# Designing a minibinder for a MerR-type protein from Acinetobacter

The target is an Acinetobacter protein with a MerR-type helix-turn-helix domain, a fold commonly used to bind DNA.

Target sequence: MNEITISTLVRQTGLTSSALRYYERMGLIRSIGRKGLQRVFSEQVLEQLALIELGKKAGFSIAEIKAMLGRPDSQVDKLKLEEKAQELEQKIRELESLRKMLNHATQCSFVNPLECPKFKRIMVLSKAGSVLITKD

Its binding site includes Ile6, Ser7, Val10, Arg11, Ser17 and Arg21 in helices, Arg34, Gln38 and Arg39 in strands, and Gly36 and Leu37 in a loop. The binder is an 87-residue miniprotein that faces this site with its second helix and nearby strands and loops.

Starting binder: SDISNLPVSASSPEVKKAVLKFIEKYKNKIKIEPAKNGNPNELRVKIGGKEFIFSRKGDDYKLDINGKEYDISEDDAEDIINAILLQ

Here is the predicted structure of the unmutated complex.
């Protein structure tokens, strides 16, 4: 197994030293020693970091990611993955509504979009937890 | 923070902040020098005409700046060393 210094990890992954040290403190990765002044990791850490970053992007907590990494046979909890996918689907719908609202604001004839009656109506509806943008 | 004005009592974060600012100012004038007696736990570097000597003894890290020695944490030493090595 090749050793990788923390400086090489920063260069190869684009992650900061602070992020790498945080992951070590949380037990997600583990240094295997030091080379001079720098802590070193096994080459396998690159795969672990990729999984950690993917899990964070998907919205899993650090505790959930740690549990997934700690399973040697990797019996993935399909229910948790499905629940996360449903959460992401809901977020996608919310972001699409927001995108449509912003697109309307840029196309509105009013100088200040907050004065646009259609935009004001959309803002009122967003207090109910959803935004519906209707075509005229 | 200017590194020439660092008091001998400066904390590790204060040393890191001052040294990182100095490295950014003189990033084109960084020269790594051989360790004294080949000590694997030492990094000698000249930055902008000033000598920086990082050393580790066990878990204790020190930074000597032109003869002034500071205690620094492992994390702060890593941040400074990465700034030197990734230029």
């Amino acid at each position: 197994m090749n050793e990788i210094t923390i400086s090489t990890l920063v260069r190869q992954t684009g992650l900061t030293s602070s992020a790498l040290r945080y992951y070590e403190r949380m037990g997600l990765i583990r240094s295997i020693g030091r080379k001079g002044l720098q802590r070193v990791f096994s080459e396998q850490v690159l795969e672990q970091l990729a999984l950690i970053e993917l899990g964070k992007k998907a919205g899993f907590s650090i505790a959930e990611i740690k549990a997934m990494l700690g399973r040697p046979d990797s019996q993935v909890d399909k229910l948790k993955l499905e629940e996360k996918a449903q959460e992401l689907e809901q977020k996608i719908r919310e972001l699409e509504s927001l995108r449509k609202m912003l697109n309307h604001a840029t196309q509105c004839s009013f100088v200040n979009p907050l004065e646009c009656p259609k935009f004001k109506r959309i803002m009122v509806l967003s207090k109910a937890g959803s935004v519906l943008i209707t075509k005229d | 923070s200017d590194i020439s004005n660092l008091p001998v009592s400066a904390s590790s974060p204060e040393v890191k902040k001052a040294v990182l600012k100095f490295i950014e100012k003189y990033k084109n004038k960084i020269k790594i020098e051989p360790a004294k007696n080949g000590n694997p736990n030492e990094l000698r570097v000249k930055i902008g005409g000033k000598e920086f000597i990082f050393s580790r003894k066990g878990d204790d890290y020190k930074l000597d700046i032109n003869g002034k020695e500071y205690d620094i944490s492992e994390d702060d030493a890593e941040d400074i060393i990465n700034a030197i090595l990734l230029q």

All structures and binding effects here are predictions and may be mistaken. Each design makes swaps in the binder and is compared with the parent sequence, meaning the best one so far.

1. What do E78D and D79K do together? On the binder's second helix, Glu78 lies against target Ile6 and Arg39 and forms salt bridges with Arg21 and Arg39, while Asp79 also pairs with Arg21. Predicted affinity is far lower, and no reliable bound structure emerges. Shortening one acid and reversing its neighbor's charge probably spoils the match to these arginines, though the effects cannot be separated.

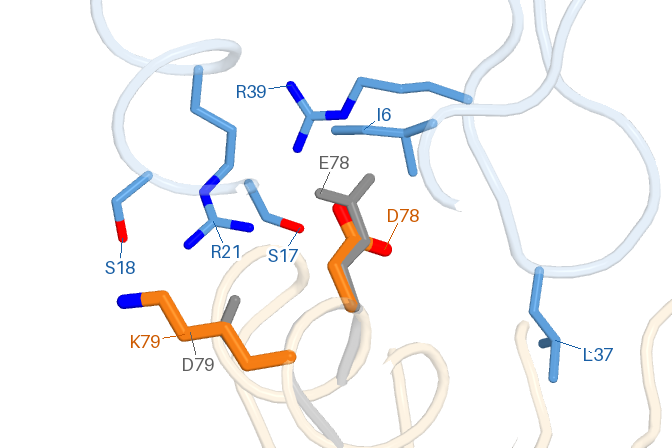
E78D and D79K near target Ile6, Arg21 and Arg39, with old side chains gray, new ones orange and target residues blue. Throughout, dashed lines are the polar contacts of just the one model drawn; the text goes by what most predictions agree on, which may be fewer bonds.

2. How does the binder respond to D59E and E74I? Asp59, in a loop, forms a salt bridge with target Arg34, and Glu74, on the second helix, pairs with Arg34 and Arg39. This design is a poorer predicted binder. Glu59 keeps its salt bridge, but Ile74 only grazes the arginines, and binder Gly58 loses a backbone hydrogen bond to Arg34. The missing charge at 74 is the likelier cause.

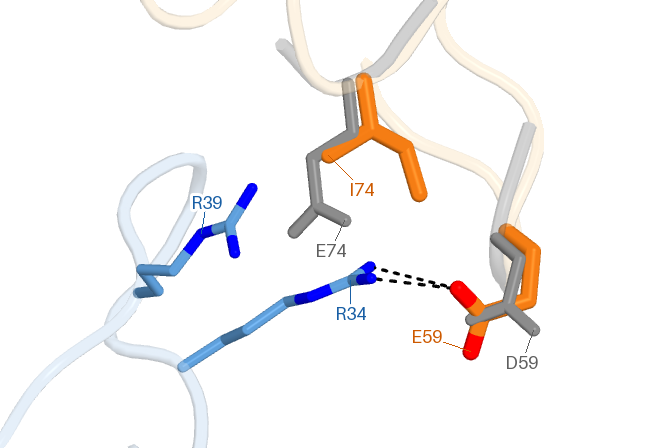
E74I and D59E with target Arg34 and Arg39.

3. What comes of Y61L with L85K? Tyr61, on the fourth strand, rests on target Leu37 and hydrogen-bonds to its backbone. Leu85, on the second helix, just brushes target Ser7 and Gln38. The pair is computed to be strongly unfavorable, leaving the binder's placement uncertain. Leucine may be a poor substitute for a flat ring, and lysine brings positive charge toward an arginine-rich surface.

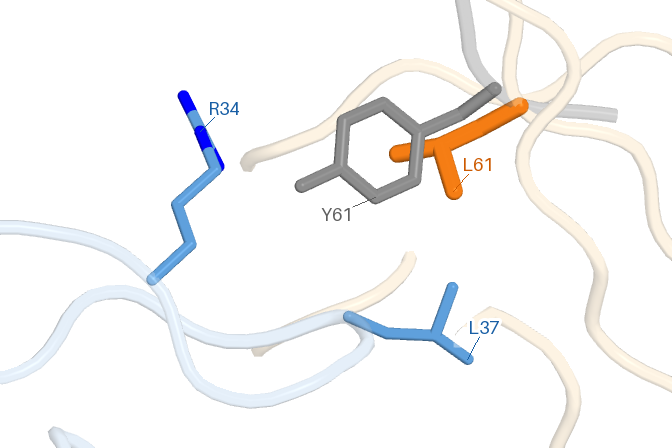
Y61L with target Arg34 and Leu37.

4. What about Y61R and D79A? These replace the ring that sits on target Leu37 and an acid that pairs with target Arg21. The result is a much poorer predicted binder with no dependable docking arrangement. Alanine cannot form a salt bridge, and an arginine at 61 could be repelled by nearby target Arg34.

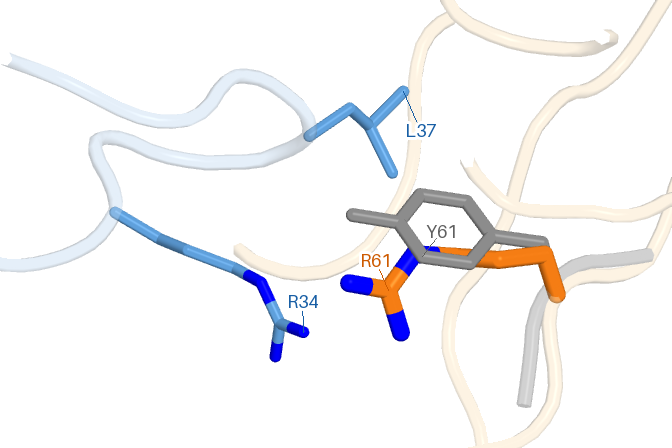
Y61R with target Arg34 and Leu37.

5. How do R56T and L86F fare? Arg56, on the third strand, lies against target Arg34 despite their like charges and hydrogen-bonds to the Gly36 backbone. Leu86, at the end of the second helix, covers target Val10 and Arg11. Predicted affinity is much lower, and the complex is poorly defined. Threonine is probably too short to reach Gly36, and phenylalanine may be too bulky at 86.

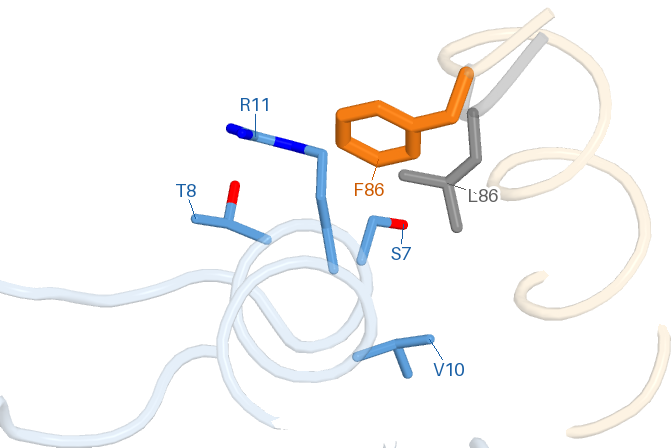
L86F with target Ser7, Thr8, Val10 and Arg11.

6. What happens with Y61F and D75H? Tyr61 has its packing and hydrogen bond at target Leu37. Asp75, on the second helix, forms salt bridges with target Arg21 and Arg39, and also meets Arg21 through packing and a backbone hydrogen bond. This is a better predicted binder, and it becomes the parent sequence. His75 still leans on Arg21, Phe61 only skims Arg34 and Leu37, and binder Leu85 settles against Ser7. Several interactions vanish, including the hydrogen bonds from binder 58 and 61, the salt bridges from 75, Glu74's bridge to Arg39 and Glu78's packing on Arg39. The contacts do not readily explain the gain.

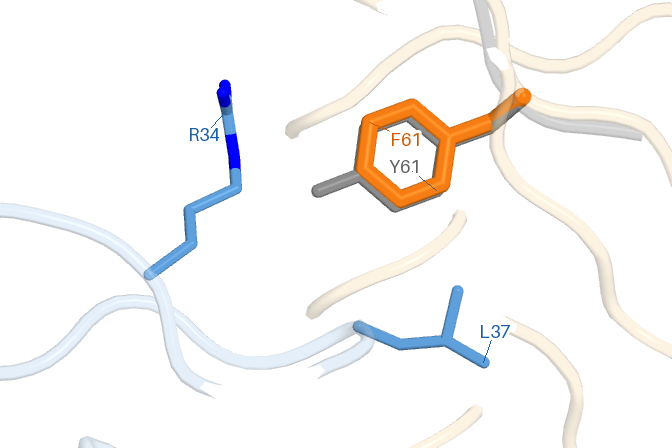
Y61F with target Arg34 and Leu37.

7. What is the effect of I47V and H75E? Ile47, on the second strand, has no lasting contact with the target, while His75 rests on target Arg21. Predicted affinity is about the same, so the parent sequence stays. Val47 is likewise out of contact, and Glu75 lies on Arg21 without forming a salt bridge. Position 75 seems to accept either a neutral or an acidic side chain.

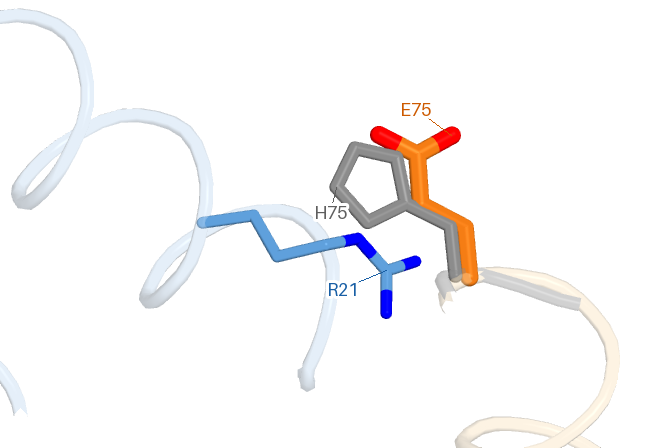
H75E with target Arg21.

8. Where do F54H and L86Q lead? Phe54, on the third strand, lightly touches target Leu37, and Leu86 sits on Val10 and Arg11. The combination is computed to be highly unfavorable, with no trustworthy binding geometry. Histidine might disturb the binder's own packing, or glutamine might fit poorly at the helix end, but this design cannot say which.

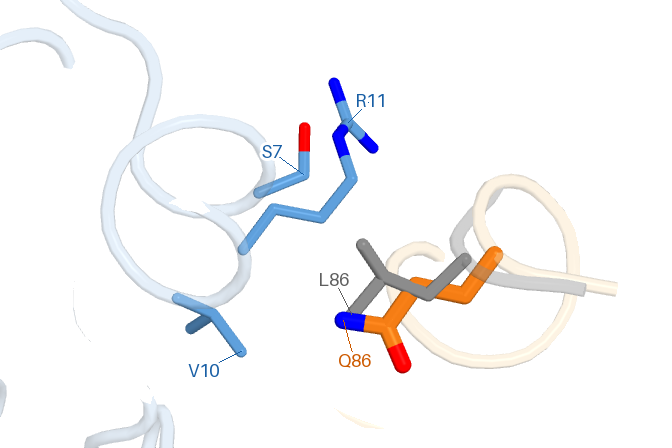
L86Q with target Ser7, Val10 and Arg11.

9. How does E74R with H75Q turn out? In the parent sequence, Glu74 pairs with target Arg34 and His75 lies against Arg21. The design is a far poorer predicted binder and has no convincing bound position. The charge reversal is the natural suspect, since it turns attraction to Arg34 into repulsion, although Gln75 may contribute.

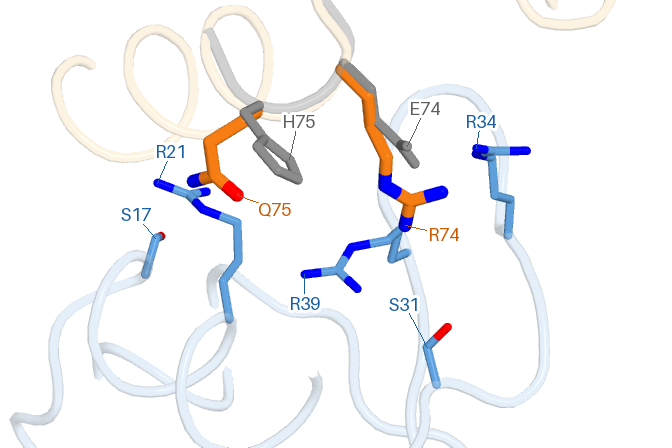
E74R and H75Q with target Arg21, Arg34 and Arg39.

10. What follows from N82I and L86N? Asn82, on the second helix, touches target Ser7 and hydrogen-bonds to Ser17. A turn further along, Leu86 covers Val10 and Arg11. Predicted affinity is higher, and both swaps enter the parent sequence. Ile82 nestles against Ile6, Ser7 and Val10, while Asn86 rests on Ser7 and Arg11 and hydrogen-bonds to Arg11 and the Ser7 backbone. Binder Asp79 picks up a hydrogen bond to Ser17. The swaps appear complementary, with a nonpolar side chain on the hydrophobic patch and an amide beside polar partners, so neither can be credited alone.

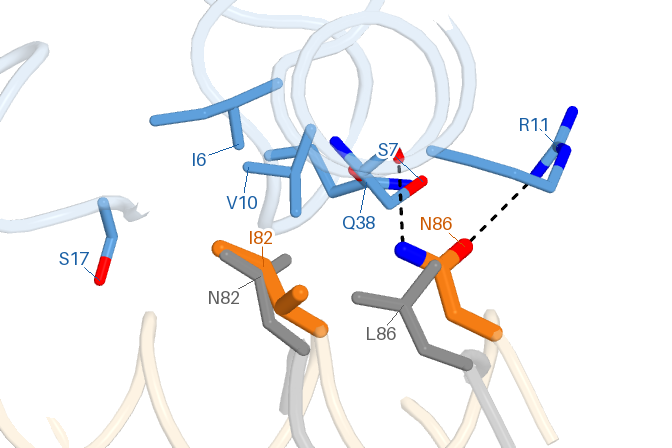
N82I and L86N with target Ile6, Ser7, Val10, Arg11 and Ser17.

11. What do L43M and E78A bring? Leu43, on the second strand, makes glancing contact with target Leu37. Glu78 touches Ile6 and bridges Arg21 and Arg39. The swaps are computed to be very unfavorable, and the binder finds no clear place on the target. Methionine is a fairly mild change, so the likelier cause is alanine's lack of charge and reach.

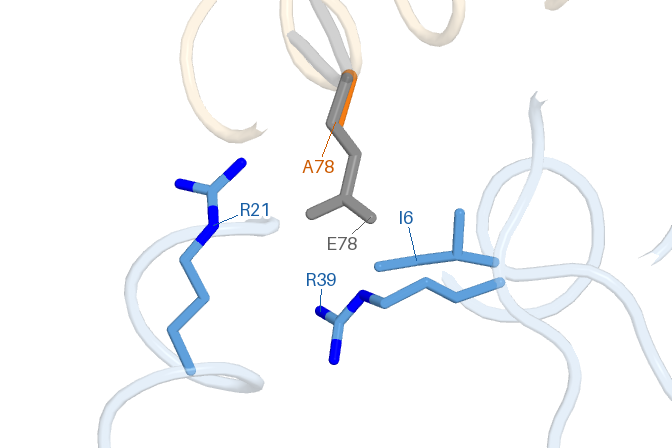
E78A with target Ile6, Arg21 and Arg39.

12. How does R56D combine with E78D? Arg56 lies along target Arg34 and reaches the Gly36 backbone, while Glu78 spans Arg21 and Arg39. Predicted affinity is far lower, without a credible bound structure. An acid near Arg34 looks attractive on charge alone, but aspartate probably cannot reproduce Arg56's packing and hydrogen bond. Asp78 may also fall short of its partners.

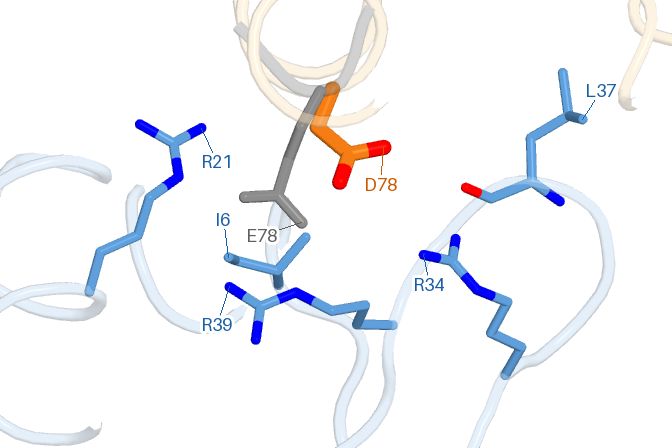
E78D with target Ile6, Arg21, Arg34 and Arg39.

13. What results from E78F and N86R? Glu78 sits among target Ile6, Arg21 and Arg39, and Asn86 hydrogen-bonds to Ser7 and Arg11. This is a much poorer predicted binder whose docking is unresolved. Phenylalanine could touch Ile6 but cannot form salt bridges, and Arg86 would put a long, positive side chain beside target Arg11.

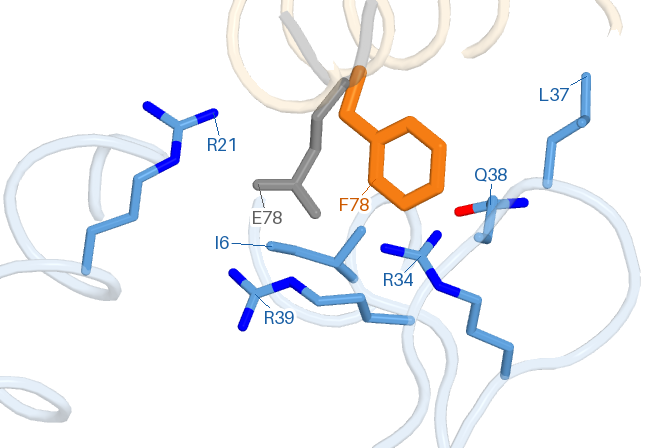
E78F with target Ile6, Arg21, Leu37 and Arg39.

14. And F61D alongside E78D? In the current parent sequence, Phe61 rests on target Arg34, and Glu78 pairs with Arg21 and Arg39. The change is computed to be strongly unfavorable, with no settled complex. Extra negative charge is evidently not enough. Losing the ring at 61 may matter, and a shorter acid at 78 again accompanies a large predicted loss.

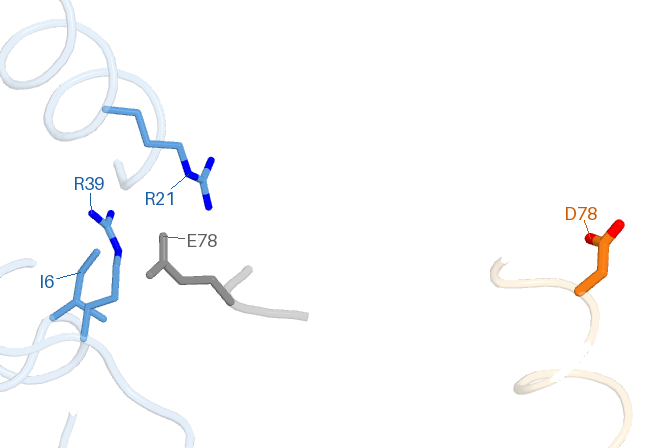
E78D with target Ile6, Arg21 and Arg39.

15. What happens when E74T joins E78Y? These glutamates lie a helical turn apart, with Glu74 paired to target Arg34 and Glu78 to Arg21 and Arg39. Predicted affinity is much lower, and the binding mode is left in doubt. Both replacements can form hydrogen bonds, but their neutral hydroxyls are probably weak substitutes for carboxylates among these arginines.

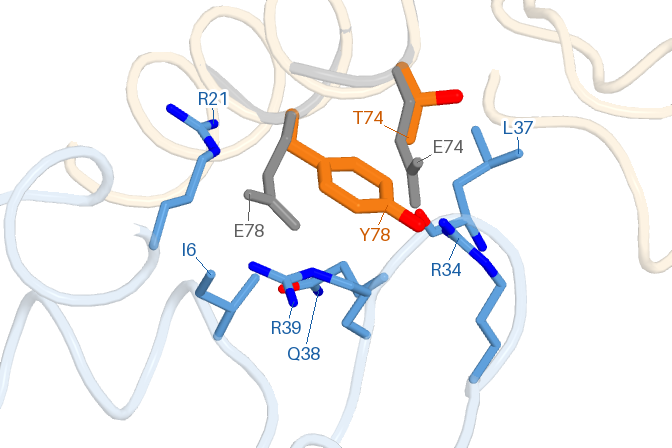
E78Y and E74T with target Arg21, Arg34 and Arg39.

16. What do F54Q and L85M change? Phe54 grazes target Leu37, and Leu85 lies against Ser7 and Gln38. The pair is computed to be roughly neutral and is not carried forward. Gln54 rests on Leu37, Met85 keeps the contact with Ser7, and binder Ile81 now meets Gln38, so the packing seems merely redistributed. Position 54 evidently can be polar, which suggests that polarity there does not by itself explain design 8.

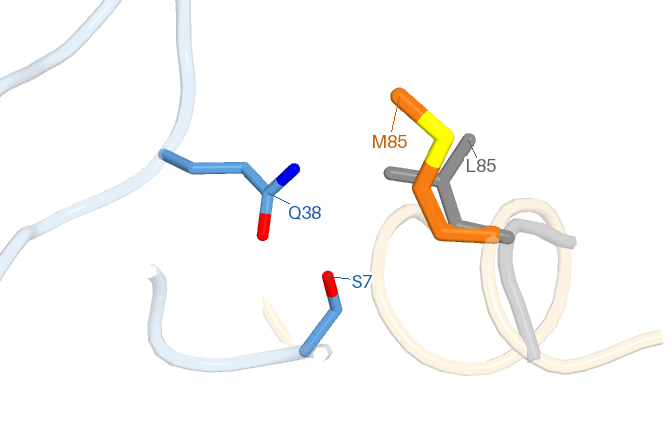
L85M with target Ser7 and Gln38.

17. How do N41L and F61L play out? Asn41, in a binder loop, skims target Gly36 and Leu37, while Phe61 lies on Arg34. The design is a far poorer predicted binder, lacking a reliable position on the target. Leu41 could disturb its loop, but every nonaromatic residue tried at 61 has come with a large predicted loss, which points to the ring.

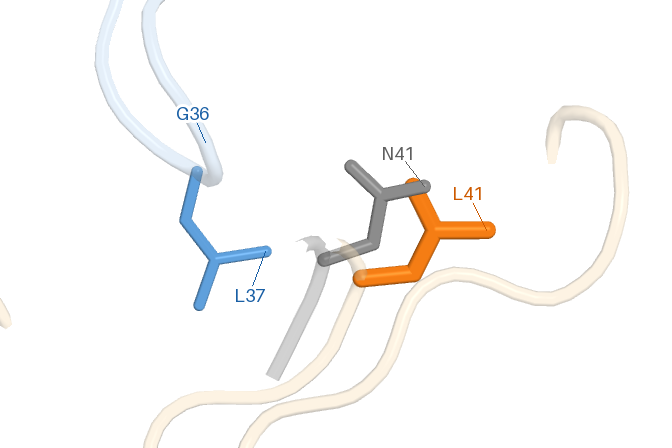
N41L with target Gly36 and Leu37.

18. What is the outcome of P40R with D79G? Pro40, in the same loop, has only faint contact with target Gly36 and Leu37. Asp79 pairs with Arg21 and hydrogen-bonds to Ser17. Predicted affinity is far lower, and no well-defined complex appears. Glycine removes the side chain that serves those partners and may weaken the helix, while replacing proline could loosen the loop.

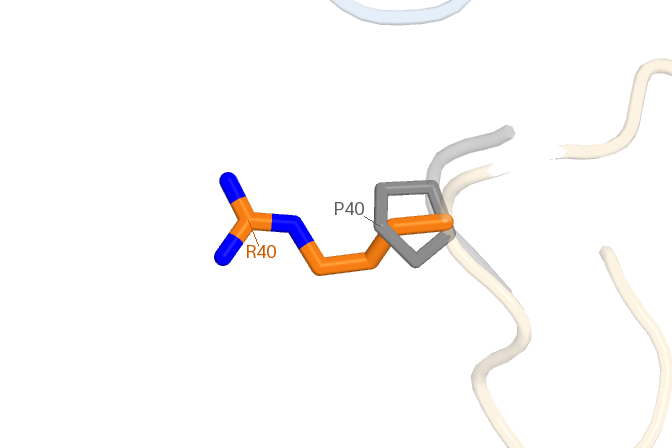
The P40R swap, with no target residue near enough to be drawn.

19. What comes of L43F and I82L? Leu43 just reaches target Leu37, and Ile82 sits against Ile6, Ser7 and Val10. The swaps are computed to be unfavorable. Phe43 makes fuller contact with Leu37, but Leu82 keeps only Ile6 and Ser7, and binder Asn86 stops packing against Ser7. Isoleucine's branching may fit this patch better, although Phe43 could share the blame.

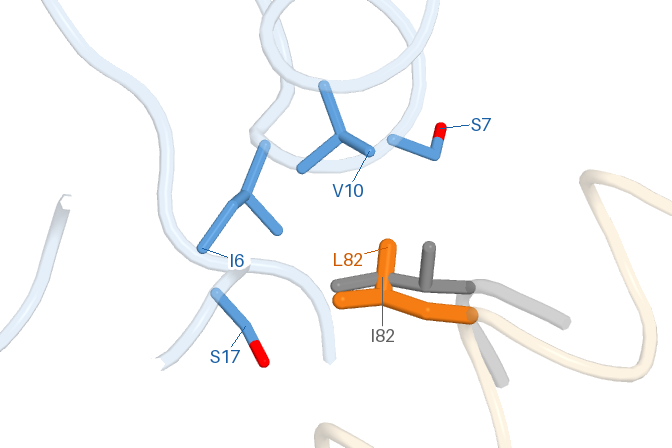
I82L with target Ile6, Ser7, Val10 and Ser17.

The best overall is design 10, which carries Y61F, D75H, N82I and L86N. It is a far better predicted binder than the starting sequence, and its interface is modelled with confidence.

Final binder: SDISNLPVSASSPEVKKAVLKFIEKYKNKIKIEPAKNGNPNELRVKIGGKEFIFSRKGDDFKLDINGKEYDISEHDAEDIIIAILNQ

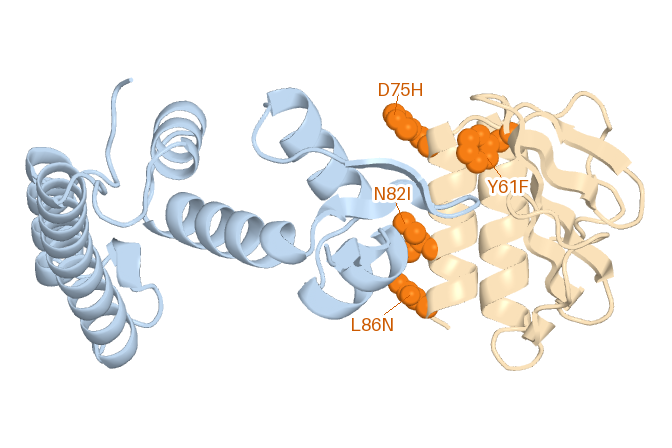
The final complex, with the target pale blue, the binder pale orange and side chains that differ from the start as orange spheres.

So what does this target want? Because the swaps came in pairs, each positional preference is an inference. The predictions favor a binder helix with well-placed acids: Glu74 for target Arg34, Glu78 for Arg21 and Arg39, and Asp79 for Arg21 and Ser17. At 78, length seems to matter as well as charge. Position 75 is more forgiving, with histidine or glutamate resting on Arg21.

Further along the helix, the predictions favor nonpolar packing, with Ile81 on target Leu37, Ile82 on Ile6, Ser7 and Val10, and leucine or methionine at 85 against Ser7. With Ile82 in place, the short amide of Asn86 suits Ser7 and Arg11. On the strands, they favor an aromatic ring at 61 and Arg56, which reaches the Gly36 backbone despite lying beside target Arg34.

The predictions argue against removing or reversing the charges at 74, 78 and 79, shortening the side chain at 56 or 78, losing the ring at 61, and placing lysine at 85 or a larger side chain at 86.